The target is an HTH araC/xylS-type domain-containing protein from Chitinophagaceae.

Target sequence: MTNHNHYTLYVLQAVELVKQQIETDPFKHRMCKELLELITPVNRKILEKAFKELYGYRIKAYQVKQRLAFSKNYLQEGMPVKRVAAKCYYRSQSAYCTAFKKEFGLTPTEWIRIIIQRTPPMLN

Starting minibinder sequence: MEELKEKIVFKLYRKKIMTMQAIHEELGEDEKNKEIYDKAMEATIEFFDSLIKEVEEIFKELSQ

Structure prediction before any mutation:
């Protein structure tokens, strides 16, 4: 038996909507559950299966990825790394820095140093 | 105002998906219904997407 996933149109629409909302503001909802319950009646198990098959990530993993990417903006604006870590819902600066380095290959501090070399400081 | 806009838009997203799900439950899987199913889905998507866009435009105007 060949496993193939012809997702119904409403599931595809729900999955696309979830992705768009995470991309727009990955910090808005601490838990993926909050977002999913607000915007779609589709069962989470179905959403996760479809999301992973279409985009290659579990929904939470995608949210984390987007948070780390958006956190670069806060670093560039001069927000202290500890505060950025809290904004990303990490319990410690160390946990954030580890995740950031895993995602981008360098620590937040190293990344800030590169930004300073290319862009004048924006914050006082 | 941004929170109010978001609440309204999220309710509309949810209604869009609910309506599409209902169409699927009534008409889906039966090949006899394919043409009306496709038309109903297209009309629903266009209606809600247009309505959401109008809501967003109203809030954008109010913020200017």
């Amino acid at each position: 038996m060949t496993n193939h996933n012809h997702y119904t149109l409403y599931v595809l629409q729900a999955v696309e909507l979830v992705k768009q909302q995470i991309e727009t503001d990955p910090f808005k909802h601490r838990m993926c559950k909050e977002l999913l319950e607000l915007i779609t009646p589709v069962n989470r198990k179905i959403l996760e299966k479809a999301f992973k098959e279409l985009y290659g990530y579990r929904i939470k993993a995608y949210q984390v990825k987007q948070r780390l990417a958006f956190s670069k903006n806060y670093l560039q604006e001069g927000m202290p790394v500890k505060r950025v870590a809290a904004k990303c819902y990490y319990r410690s600066q160390s946990a954030y820095c580890t995740a950031f380095k895993k995602e981008f290959g360098l620590t937040p501090t190293e990344w800030i140093r590169i930004i300073i070399q290319r862009t004048p400081p924006m914050l006082n | 105002m941004e929170e109010l806009k978001e609440k309204i838009v999220f309710k509309l997203y949810r209604k869009k998906i609910m309506t599409m799900q209902a169409i699927h439950e009534e008409l889906g899987e039966d090949e006899k219904n394919k043409e009306i199913y496709d038309k109903a889905m297209e009309a629903t998507i266009e209606f809600f997407d247009s309505l959401i866009k109008e809501v967003e435009e109203i809030f954008k105007e109010l913020s200017q």

All structures and effects here are computed rather than measured, with each effect drawn from a comparison of predicted interfaces.

What does I17V do in the binder's first helix?

Result: Predicted affinity decreases sharply, and the starting design remains the reference, the best design so far. Its Ile17 rests against the target's Gln13, Ala14 and Pro41, whereas the variant cannot be placed with confidence. Valine is only one carbon smaller, which suggests that this site needs a close fit.

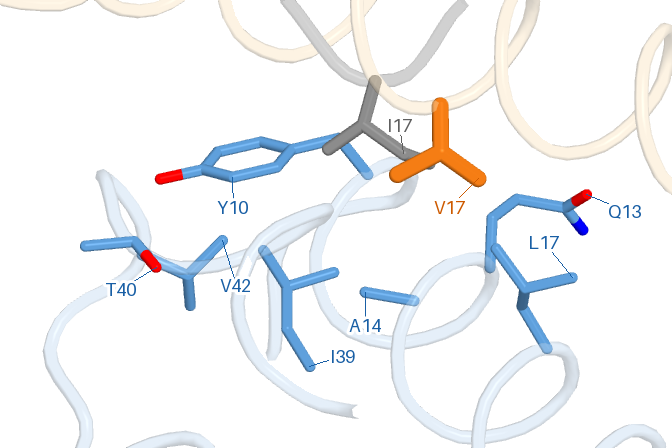
I17V near target Gln13, Ala14 and Leu17, with the old side chain gray, the new one orange and target residues blue. Throughout, dashed lines are the polar contacts of just the one model drawn; only those that persist from model to model count as bonds in the text.

How does M20A, one helical turn along, fare?

Result: The variant is far less likely to bind, by the model, and is dropped. Met20 lies across the target's Leu9, Tyr10 and Gln13, and with alanine no reliable pose emerges. A lone methyl group probably cannot cover that surface.

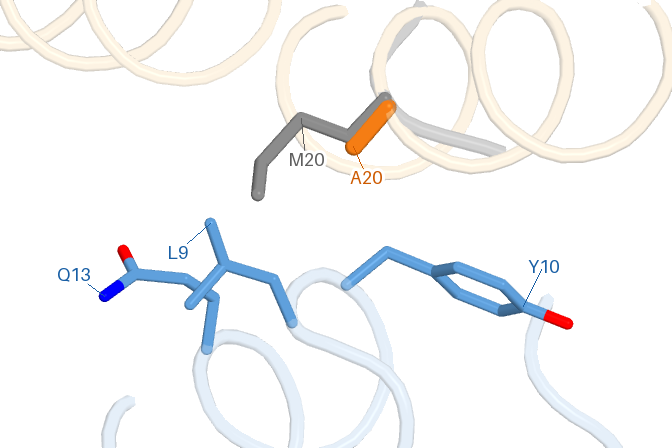
M20A overlaid on the reference pose, with target Leu9, Tyr10 and Gln13.

What happens with R14Y, also in the first helix?

Result: Predicted affinity increases, and this variant becomes the reference. Tyr14 gives up arginine's hydrogen bonds to the backbone of target Glu37 and Thr40, but keeps the backbone-to-backbone bond with Ile39 and the packing against Ile39, Thr40 and Pro41. Elsewhere, the binder's Met18 leaves target Pro41 and its Glu6 stops packing against target Lys28. A ring may suit this largely nonpolar patch, though the contacts alone do not explain the gain.

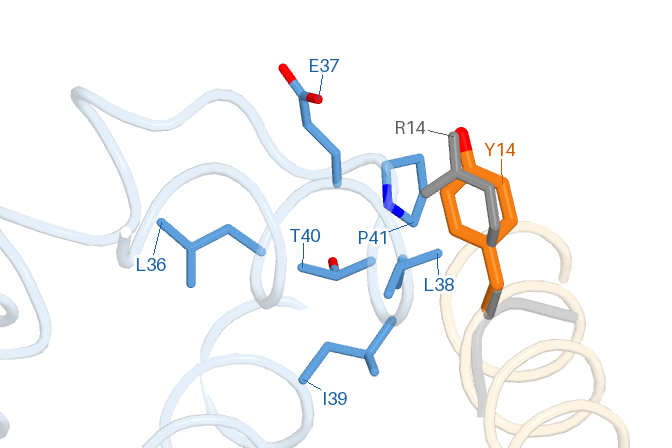
R14Y beside target Glu37, Ile39, Thr40 and Pro41.

What is the effect of F10N?

Result: This variant is predicted to bind more weakly and is set aside. Phe10 touches the target's Gln21, Leu35, Leu38 and Ile39, of which asparagine reaches only Ile39. The binder's Ile17 also trades target Gln13 for Thr40. A small polar side chain seems a poor match for this hydrophobic cluster.

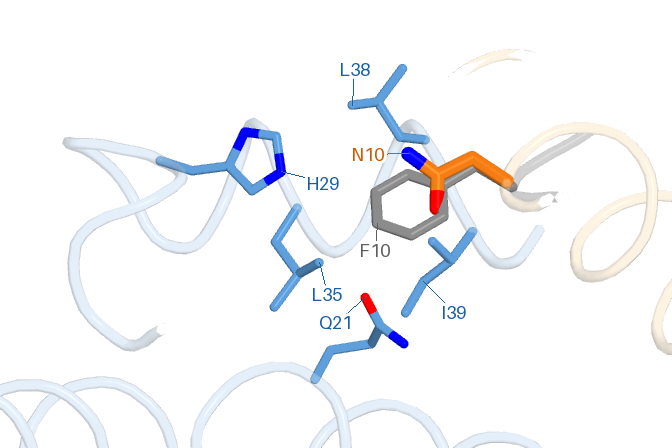
F10N among target Gln21, Leu35, Leu38 and Ile39.

How does the model respond to E6K/K16A?

Result: Predicted affinity is much lower, so neither swap is kept. In the reference, Glu6 forms a salt bridge with target Lys28, and Lys16 hydrogen-bonds to target Gln13. The variant has no dependable pose. Lysine at position 6 would face a like charge and alanine cannot make the side-chain hydrogen bond, so either could be responsible.

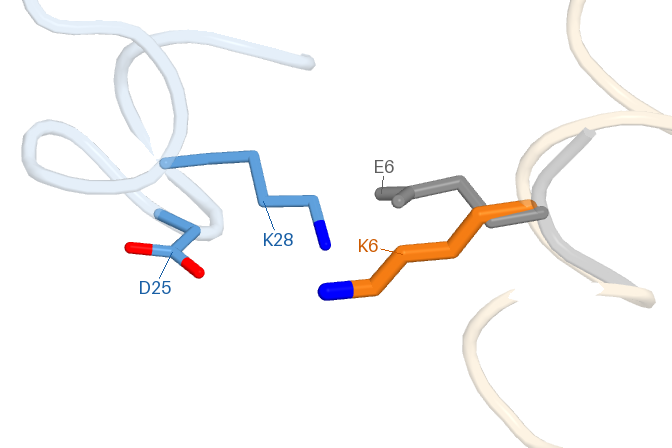
E6K overlaid on the reference pose, with target Asp25 and Lys28.

What about E6L/M41R, with a swap in each helix?

Result: The pair is computed to be strongly unfavorable and is discarded, with its position on the target left uncertain. Leucine cannot form Glu6's salt bridge to target Lys28, and arginine would bring a charge to where Met41 meets the target's hydrophobic Leu9. The two effects cannot be separated.

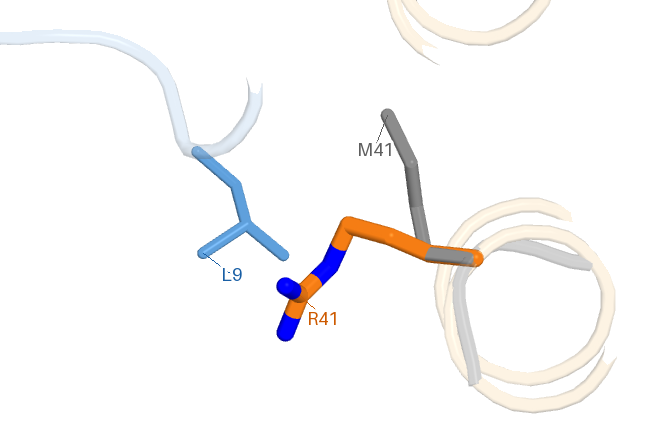
M41R overlaid on the reference pose, next to target Leu9.

Where does Y13F/I17V leave the design?

Result: Predicted affinity falls steeply, and the reference stands. Tyr13 had packed against target Leu17 and Ile39, and Ile17 against Gln13, Ala14 and Pro41, but the model now settles on no trustworthy arrangement. I17V alone did similar damage to the starting design, so this says little about removing the tyrosine hydroxyl.

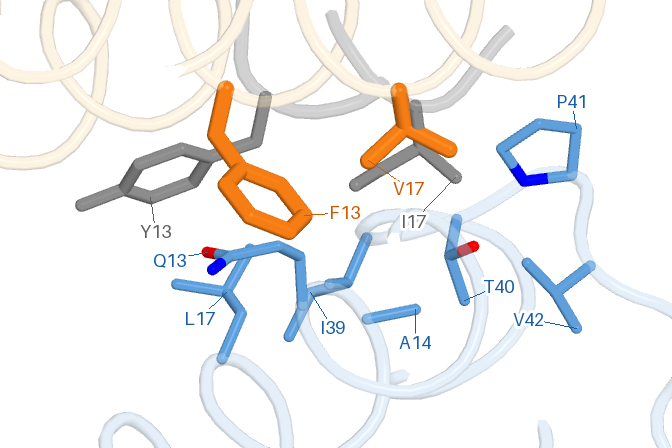
Y13F/I17V near target Gln13, Ala14, Leu17, Ile39 and Pro41.

What comes of E6Y/H24Q, at opposite ends of the first helix's contact face?

Result: By the model, binding is much less likely, and both swaps are left behind. They remove the charge that pairs with target Lys28 and the histidine ring that lies against target Thr8 and Tyr10. With no convincing pose to inspect, it is unclear which matters more.

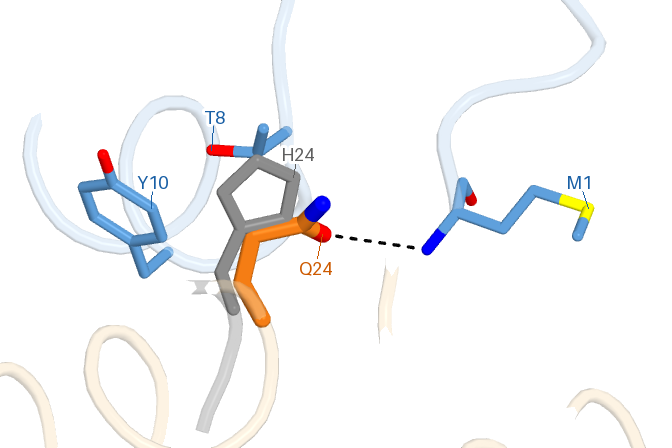
H24Q near target Thr8 and Tyr10.

How does Q21R compare with the reference?

Result: It is predicted to bind more tightly and becomes the new reference, with Tyr14 retained. Gln21 touched only the target's Tyr10. Arginine keeps that contact, packs against target Pro41 as well and hydrogen-bonds to its backbone. The longer side chain, tipped with hydrogen-bond donors, appears well suited to reaching this loop.

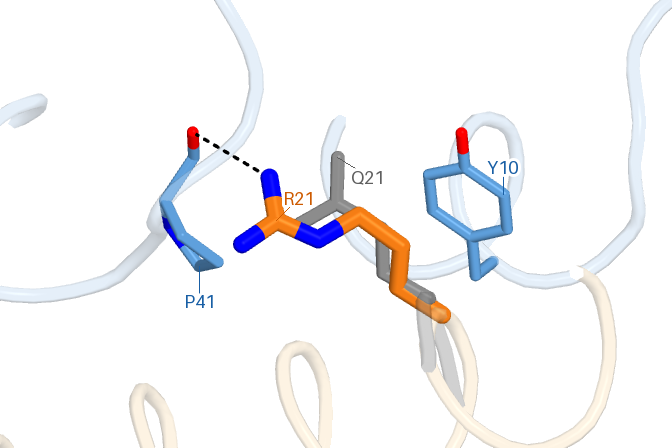
Q21R with target Tyr10 and Pro41.

What does F10Y/D38Y do?

Result: Predicted affinity is higher, and both swaps join Tyr14 and Arg21 in the reference. The binder's Tyr10 still packs against target Leu38 and Ile39, and exchanges Gln21 and Leu35 for packing and a hydrogen bond with His29. In the second helix, Asp38 had no consistent contact, while Tyr38 leans on target Leu9. The binder's Tyr13 also gains contact with target Gln21, and its Ile45 with target Gln13. Both the added hydroxyl and the extra cover for Leu9 could help, but neither is tested alone.

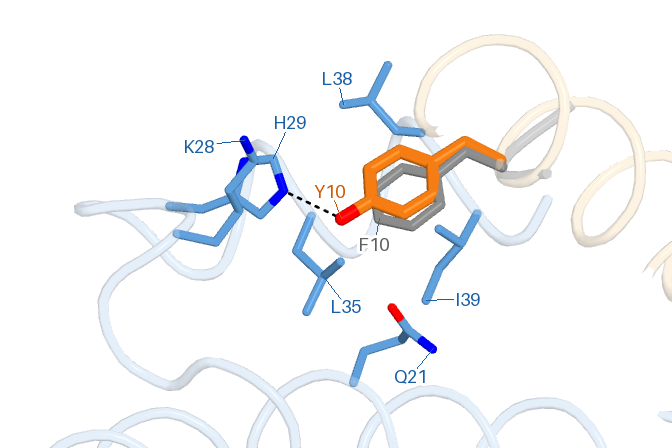
F10Y among target Gln21, His29, Leu35, Leu38 and Ile39.

What follows from E29Q, in the binder's loop?

Result: Predicted affinity is essentially unchanged, and the swap is not adopted. Glu29 only grazes target Thr8, and glutamine makes no lasting contact. The binder's Tyr13 also stops packing against target Gln21, at no evident cost. This loop charge seems to matter little.

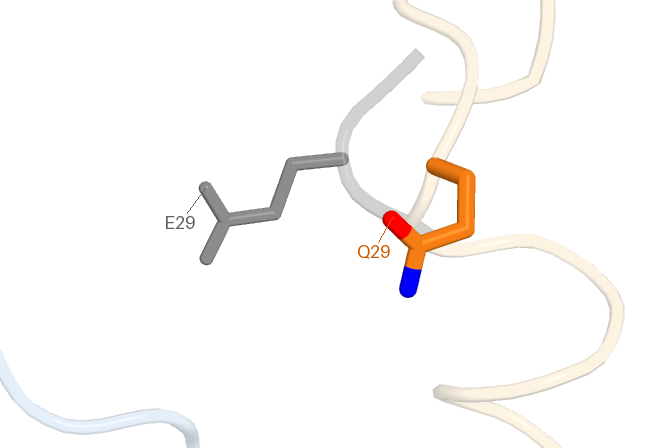
E29Q with the old binder overlaid on the new pose and no target residue close enough to draw.

How does Y10Q/Y14K fare?

Result: The variant is predicted to bind far more weakly and is dropped. Gln10 stays against target Leu38 and Ile39 but loses His29. Lys14 still packs along target Ile39, Thr40 and Pro41, hydrogen-bonding to the backbone of Glu37 while the backbone bond to Ile39 disappears. The binder's Tyr13 lets go of target Gln21, and Met18 returns to target Pro41. Lost aromatic surface and altered hydrogen bonds are plausible causes, though neither swap can be singled out.

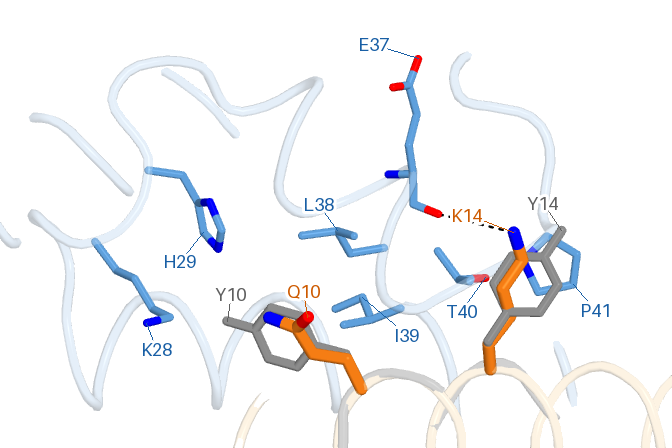
Y10Q/Y14K near target His29, Glu37, Leu38, Ile39, Thr40 and Pro41.

And what happens with Y10Q/M20Q?

Result: Predicted affinity decreases greatly, leaving the reference as it was. Glutamine replaces both the ring that meets target His29, Leu38 and Ile39 and the methionine that covers target Leu9, Tyr10 and Gln13. The model cannot dock this variant reliably. Together with F10N and M20A, this suggests that both sites prefer large, mostly nonpolar side chains.

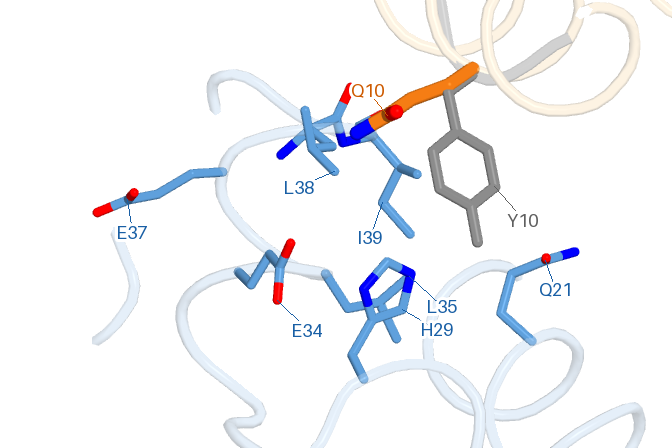
Y10Q overlaid on the reference pose, with target His29, Leu38 and Ile39.

What is the effect of Y10N/I17V?

Result: These swaps are computed to be highly unfavorable together and are not kept. Asn10 touches target Ile39 but loses His29 and Leu38, while Val17 holds target Ala14 and Pro41 but loses Gln13. The binder's Tyr13 no longer packs against target Gln21. Asn10 and Val17 each fared poorly alone in earlier designs, so both probably contribute.

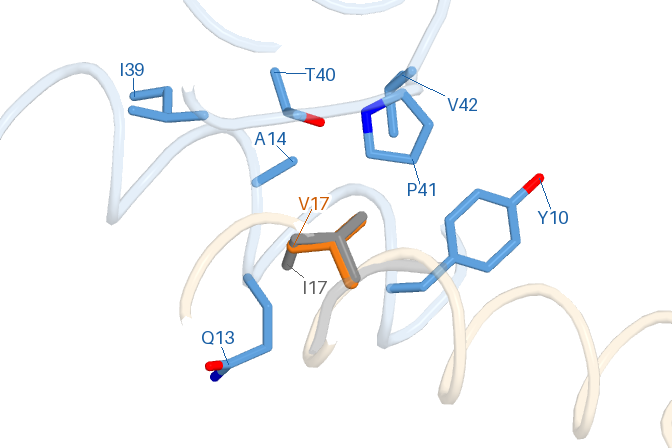
I17V near target Gln13, Ala14 and Pro41.

What does Y13N change?

Result: Predicted affinity is lower, so tyrosine stays. Tyr13 packs against target Leu17, Gln21 and Ile39 and hydrogen-bonds to Gln21, whereas asparagine retains only Leu17. The neighboring Tyr14 loses its backbone bond to target Ile39, although Met18 picks up target Pro41. The long aromatic side chain appears to span this site and may steady the helix against Ile39.

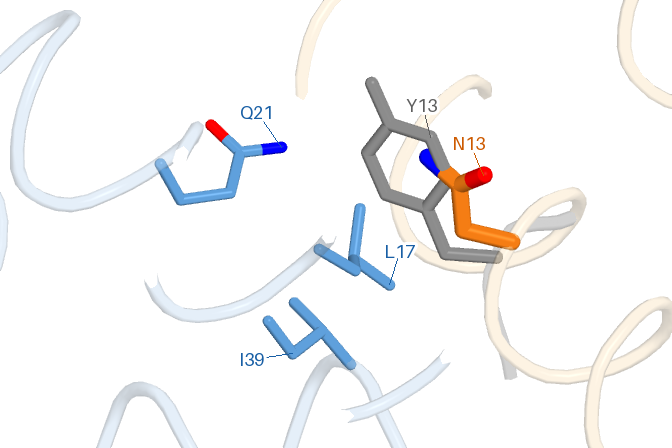
Y13N with target Leu17, Gln21 and Ile39.

How does E6F/Y14R compare?

Result: Predicted affinity stays about the same, and the reference is retained. Phe6 packs against target Lys28 without the salt bridge. Arg14 keeps the contacts tyrosine made and restores hydrogen bonds to the backbone of target Glu37 and Thr40. The binder's Tyr10 gains target Lys28, and Met18 gains target Pro41. The swaps may offset each other, but in this setting neither Glu6 nor Tyr14 is indispensable.

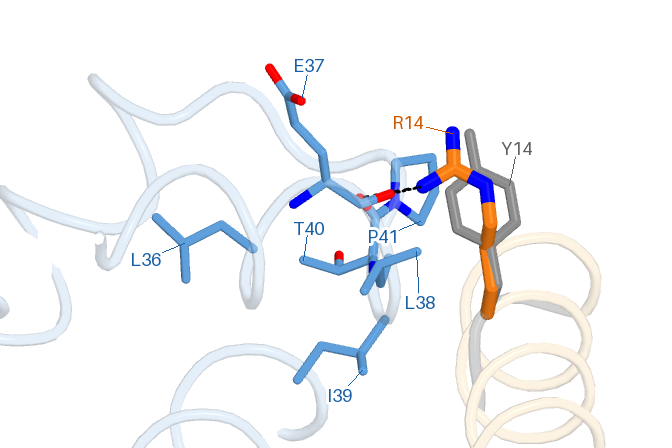
Y14R beside target Glu37, Ile39, Thr40 and Pro41.

The best design overall carries F10Y/R14Y/Q21R/D38Y. Its interface is modelled with confidence, and its predicted affinity is far higher than that of the start.

Final sequence: MEELKEKIVYKLYYKKIMTMRAIHEELGEDEKNKEIYYKAMEATIEFFDSLIKEVEEIFKELSQ

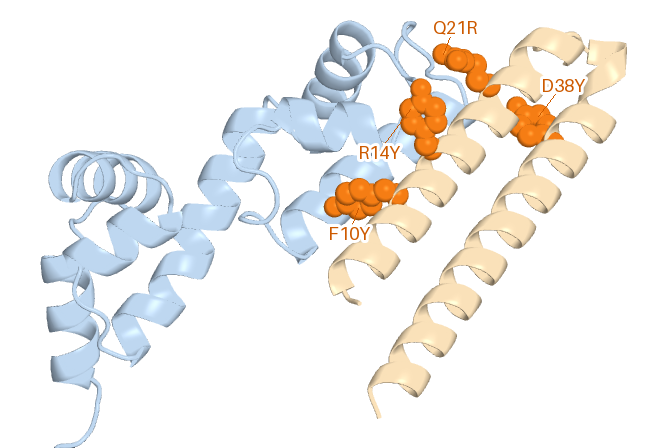
The final complex, with the target pale blue, the binder pale orange and side chains that differ from the start as orange spheres.

What does this target want from a binder?

The predictions favor a helix with a bulky, largely nonpolar face. Binder positions 10 and 13 suit aromatic rings around target Ile39, with tyrosines adding hydrogen bonds to target His29 and Gln21, respectively. Position 17 prefers isoleucine against target Gln13, Ala14 and Pro41, and position 20 methionine across target Leu9, Tyr10 and Gln13. Along the target's Thr40 and Pro41 loop, the model favors tyrosine at position 14, with arginine also workable, and arginine at position 21.

Support comes from the binder's Tyr38 and Met41 on target Leu9, Lys16 and Ile45 on target Gln13, His24 on target Thr8 and Tyr10, and Glu6 on target Lys28, though none is tested individually. The predictions argue most clearly against putting smaller side chains at positions 10, 13, 17 and 20, whether a polar amide in place of a ring or even valine in place of isoleucine.